Target, a DUF4376 domain-containing protein from Brevundimonas (possibly a single domain of it): MPLTLNDALLAPGHPFTVGDIQYPANVLDLWPRADLEALGLVWVDPPADPEPTLEEAKTAARASVRAKRWESHIVVTFNGVAFASDDTAATRLVAAISARQIAQAMGLEAATATAGWEAKDGAMVPMTLNDQRGLLLAGVAKTQAAFNRQAELMGEIDAAETVEAVNAIDQDTGWPE

Starting antibody Fv: VH: EVQLVQSGAEVKKPGASVKVSCKASGYTITTFLMYWVRQAPGQGLEWIGEIDPKDGATNFNEKFKSRATLTVDTSTSTAYLELSSLRSEDTAVYYCARPGLDDYWGQGTLVTVSS VL: DIQMTQSPSSLSASVGDRVTITCKASQNVWTSLAWFQQKPGKAPKGLIRSASSLQSGVPSRFSGSGSGTDFTLTISSLQPEDFATYYCQQYDDPPLTFGQGTKVEIK

The site is a target loop, G107 to T112, with neighbouring helical residues that include A105, M106, N130, R133 and L137. At the start, the heavy chain mainly contacts the loop, while the light chain makes most of the helical contacts.

Binder residues are marked heavy or light, and unmarked residues belong to the target. Numbering is sequential along each chain rather than following an antibody scheme. All structures and rankings here come from computed models of the complex, not from binding measurements.

## Candidate 1: heavy F32Y + light W30E

In the starting design, which is the first incumbent, heavy F32 in CDR-H1 rests against L108. Light W30 in CDR-L1 hydrogen-bonds to N130 and lies against R133 and L137. The double replacement ranks far lower and is dropped. No reliable binding pose emerges. Losing the broad indole surface is a plausible cause, but the two effects cannot be separated.

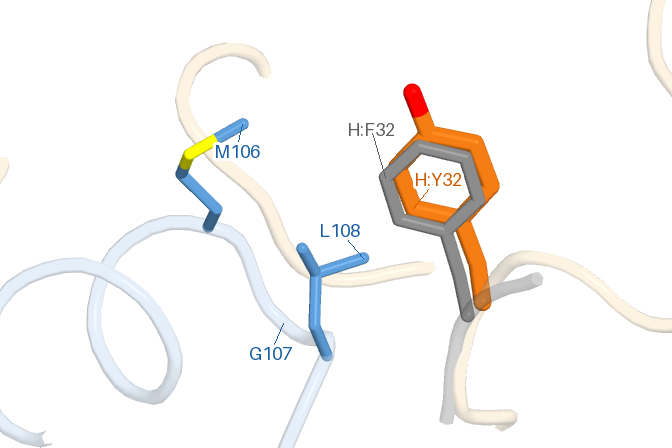
Heavy F32Y is overlaid on the earlier pose near M106, G107 and L108, with the old side chain gray, the new one orange and target residues blue. In every panel, a dashed line is a polar contact in that particular model; the text follows the consensus of the predictions, so the two can differ.

## Candidate 2: heavy F32H

Histidine replaces the phenyl ring that touches L108. This candidate ranks higher and becomes the incumbent. Heavy H32 contacts G107 as well as L108, suggesting that a smaller, more polar ring sits more comfortably beside the loop backbone.

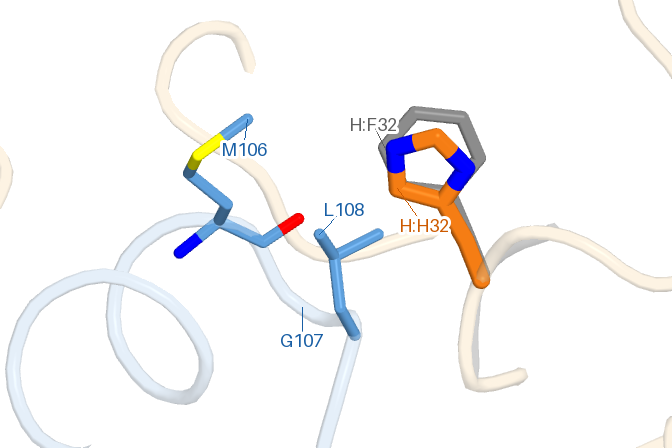
Heavy F32H is shown with target M106, G107 and L108.

## Candidate 3: light R49K + D92E

Light R49, a framework residue, leans on A105, while light D92 in CDR-L3 hydrogen-bonds to N130 and forms a salt bridge with R133. Both replacements preserve charge. The pair ranks far lower. Light K49 still meets A105 and light E92 keeps the salt bridge, but the N130 bond disappears, as does a contact between heavy L33 and E109. The longer acid may shift the interface, though either replacement could contribute.

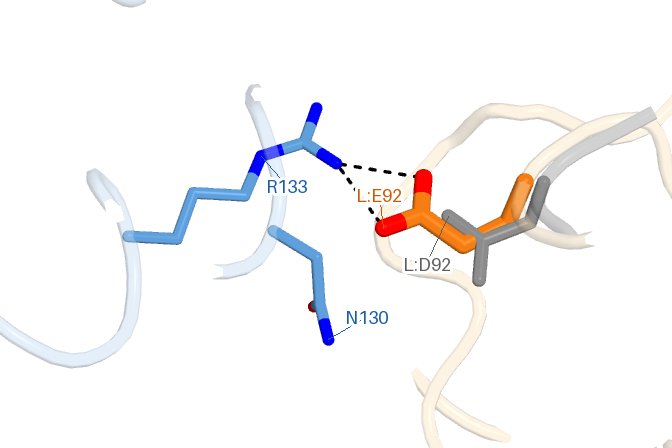
Light D92E appears beside target N130 and R133.

## Candidate 4: light W30M

In the incumbent, light W30 lies against R133. With methionine in its place, the design ranks far lower. The model cannot position the binder reliably, which suggests that a flexible hydrophobic chain is a poor substitute for the flat ring.

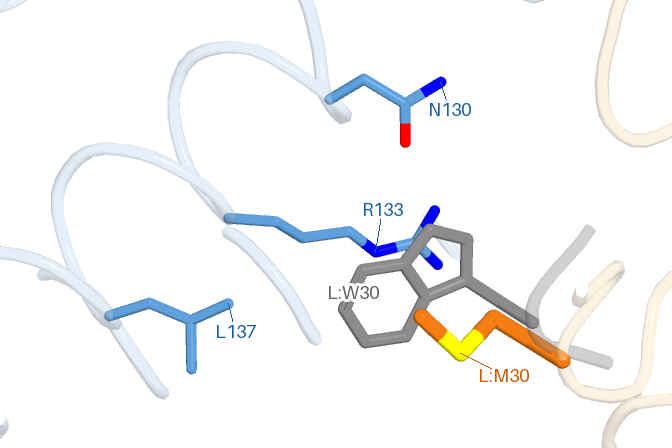
Light W30M is drawn with target N130, R133 and L137.

## Candidate 5: heavy N59D

Heavy N59 in CDR-H2 hydrogen-bonds to T112, and aspartate offers a similar shape with a negative charge. The ranking is essentially unchanged, so the incumbent stays. Heavy D59 only grazes T112, and heavy L33 loses E109. Neither contact seems decisive.

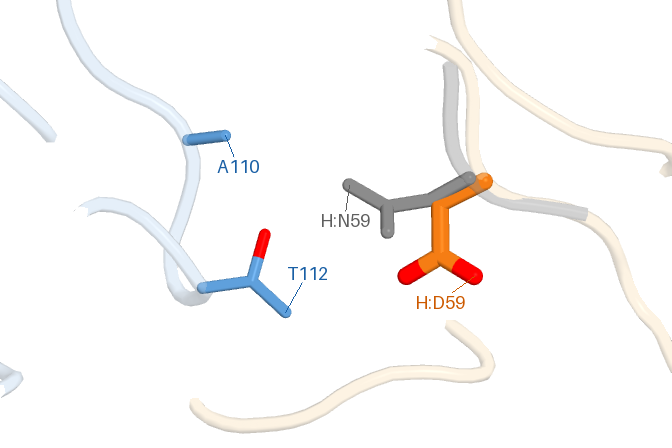
Heavy N59D is shown near target A110 and T112.

## Candidate 6: light S32D

Light S32 in CDR-L1 has no consistent contact with the target. Aspartate here ranks higher and is carried forward alongside heavy H32. Light D32 forms a salt bridge with R133, so the gain probably comes from giving an idle position a charge complementary to its neighbour.

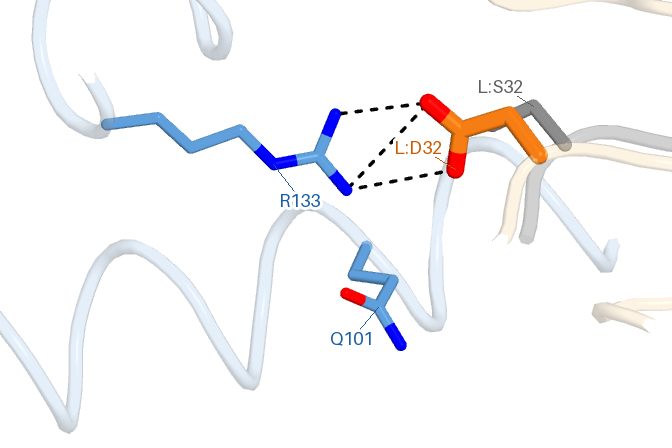
Light S32D appears with target Q101 and R133.

## Candidate 7: light R49N

Light R49 now only brushes A105. Shortening it to asparagine yields a candidate that ranks lower. Light N49 makes the same marginal contact, and heavy L33 loses E109. That loss is tolerated in candidate 5, so the contacts leave this drop unexplained.

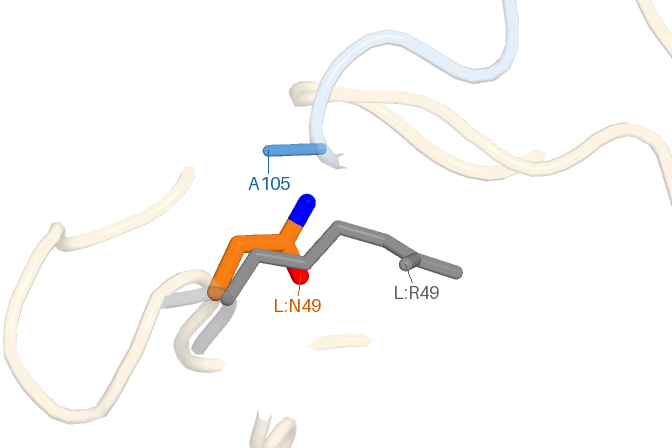
Light R49N is drawn beside target A105.

## Candidate 8: light D92E

This time glutamate is tried alone. Light D92 in the incumbent hydrogen-bonds to N130, including through backbone, and pairs with R133. The result ranks far lower. Light E92 keeps the N130 bonds and presses against that residue, but loses the salt bridge. Elsewhere, light P94 gains A111 and heavy L33 loses E109. The extra methylene may put the negative charge in an unfavorable place.

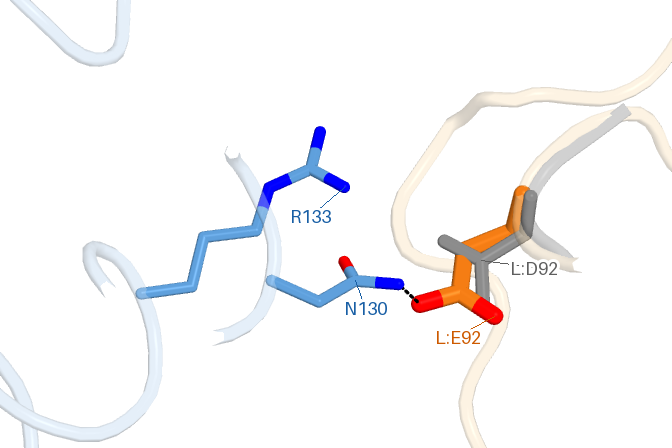
Light D92E is shown with target N130 and R133.

## Candidate 9: light D32Y

Tyrosine replaces the CDR-L1 aspartate that pairs with R133. The candidate ranks far lower, and no dependable pose is found. Since uncharged serine supports a pose in earlier designs, the ring's bulk probably adds to the cost of losing the charge.

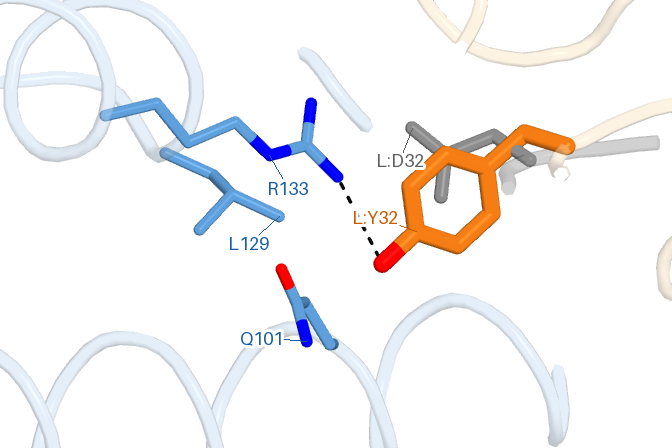
Light D32Y appears among target Q101, L129 and R133.

## Candidate 10: light D92G

Glycine removes the side chain with which light D92 engages N130 and R133. It ranks about level with the incumbent and is not adopted. Light G92 merely skims A111 and N130, while light P94 picks up A111. The aspartate's polar contacts therefore look dispensable, perhaps because light D32 already supplies a partner for R133.

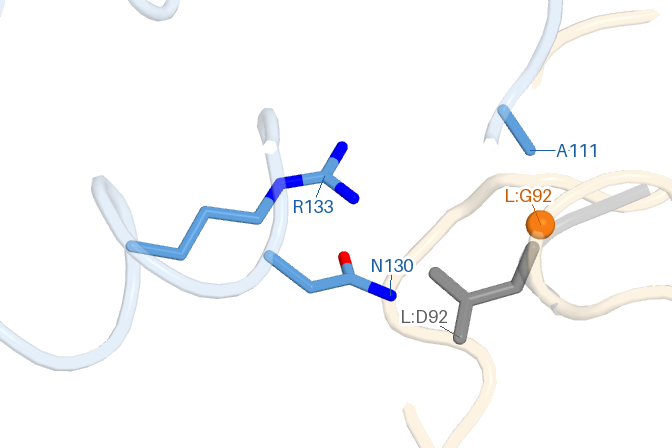
Light D92G is drawn with target A111, N130 and R133.

## Candidate 11: light D92F

The same aspartate, bonded to N130 and R133, gives way to a large aromatic residue. The ranking barely moves, and light D92 is retained. Light F92 keeps the backbone hydrogen bond to N130 and rests against it, with no salt bridge. With glycine and phenylalanine both tolerated, glutamate's penalty more likely reflects a misplaced charge than its size or a missing ion pair.

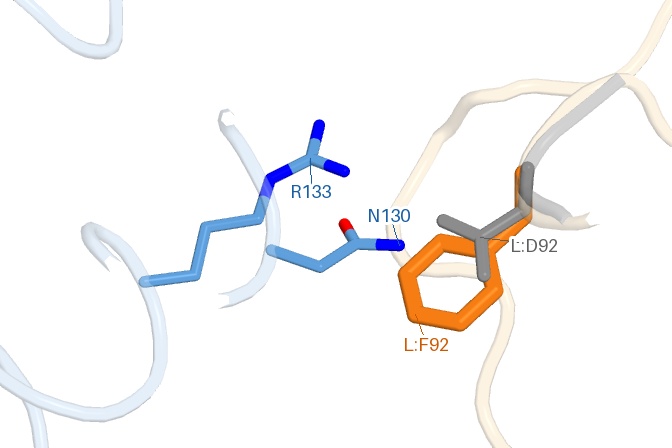
Light D92F is shown beside target N130 and R133.

## Candidate 12: heavy N59W + P99S

Heavy N59 hydrogen-bonds to T112, and heavy P99 in CDR-H3 sits against G107. Together, the replacements rank far lower. The complex is too uncertain to assign contacts. Tryptophan may crowd the target loop, or serine may loosen CDR-H3, but neither is tested alone.

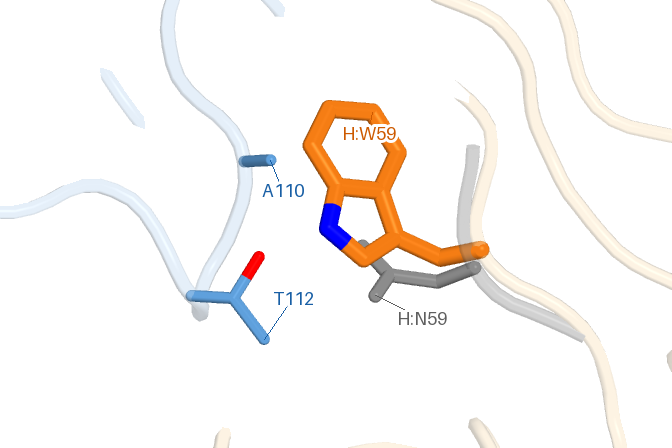
Heavy N59W appears with target A110 and T112.

## Candidate 13: heavy H32G + L33F

Heavy H32 touches G107 and L108. Its neighbour, heavy L33, makes a backbone-to-backbone hydrogen bond with G107 and nestles against G107, E109 and A110. This combination ranks far lower. The backbone bond survives, but heavy G32 hardly reaches G107, heavy F33 lies against L108, E109 and A110, and heavy P99 loses G107. The fit around G107 appears to loosen, through either replacement or both.

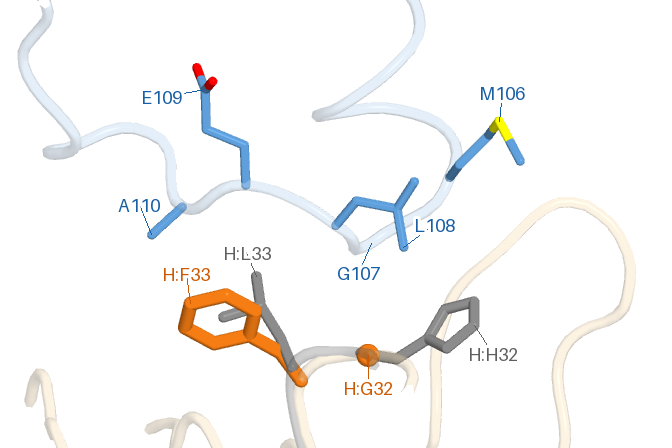
Heavy H32G + L33F is drawn with target M106, G107, L108, E109 and A110.

## Candidate 14: light W30R

Arginine takes the place of the tryptophan covering R133 and L137. The design ranks far lower and has no trustworthy pose. Repulsion from R133 may contribute, but neutral methionine fares similarly, so loss of the indole is the simpler explanation.

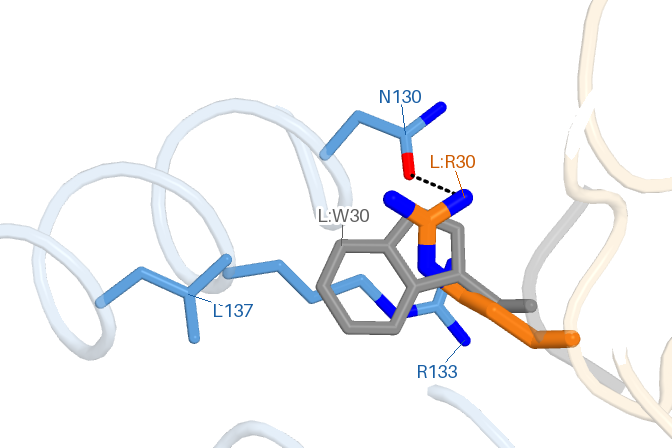
Light W30R is shown near target N130, R133 and L137.

## Candidate 15: light R49M + L96A

Light R49 makes only glancing contact with A105, and light L96 in CDR-L3 has no stable target contact. The pair ranks higher and takes over as the incumbent. Light M49 settles against A105, while light A96 still has no regular partner. Heavy L101 trades its contact with M106 for a backbone-to-backbone hydrogen bond with A105, and heavy P99 loses G107. Methionine may suit the small nonpolar A105, and the alanine replacement may let the two chains readjust, but the credit cannot be divided.

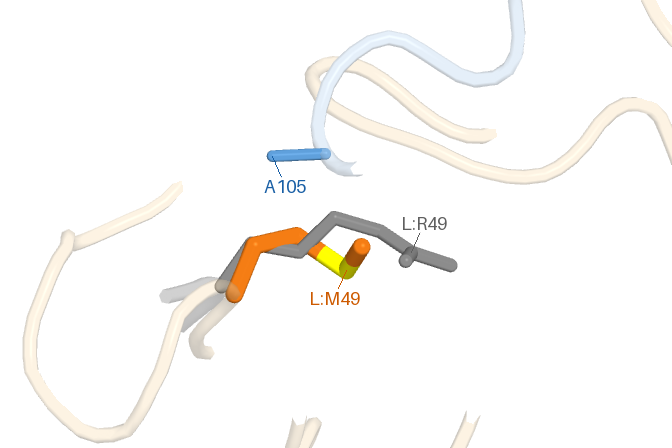
Light R49M appears beside target A105.

## The resulting design

The best design overall carries heavy F32H and light S32D + R49M + L96A. It ranks far higher than the start, and its interface is predicted with confidence.

Its sequence: VH: EVQLVQSGAEVKKPGASVKVSCKASGYTITTHLMYWVRQAPGQGLEWIGEIDPKDGATNFNEKFKSRATLTVDTSTSTAYLELSSLRSEDTAVYYCARPGLDDYWGQGTLVTVSS VL: DIQMTQSPSSLSASVGDRVTITCKASQNVWTDLAWFQQKPGKAPKGLIMSASSLQSGVPSRFSGSGSGTDFTLTISSLQPEDFATYYCQQYDDPPATFGQGTKVEIK

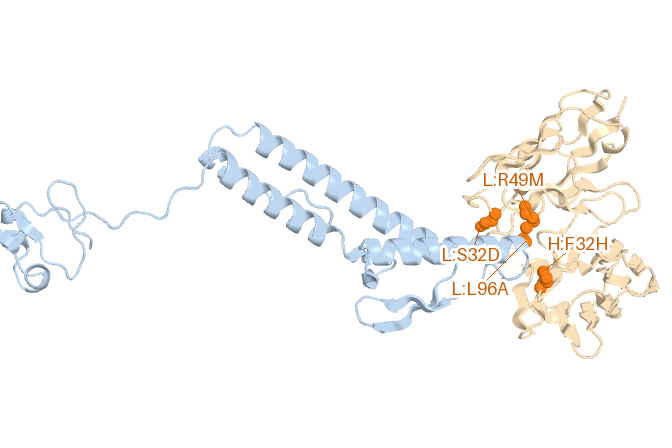
The whole final complex is shown with the target pale blue, the binder pale orange and side chains that differ from the start as orange spheres.

## What this target wants

Along the target loop, the predictions favor a close fit from CDR-H1: histidine over phenylalanine at heavy 32, next to L108, with heavy L33 bonded to the G107 backbone. Heavy N59 and light P94 meet T112, although aspartate serves about as well at heavy 59. The pairs heavy H32G + L33F and heavy N59W + P99S are strongly disfavored.

Around R133, they favor tryptophan at light 30 and a short acid at light 32. Methionine or arginine at the former and tyrosine at the latter are best avoided. Light 92 contacts N130 and accepts aspartate, glycine or phenylalanine, yet the seemingly conservative glutamate carries a large predicted penalty.

At A105, the best model combines packing from light M49 and light Y91 with a backbone bond from heavy L101. Nonpolar methionine at light 49 is favored together with the small light A96, the only context in which it is tried, while short, polar asparagine at light 49 is disfavored.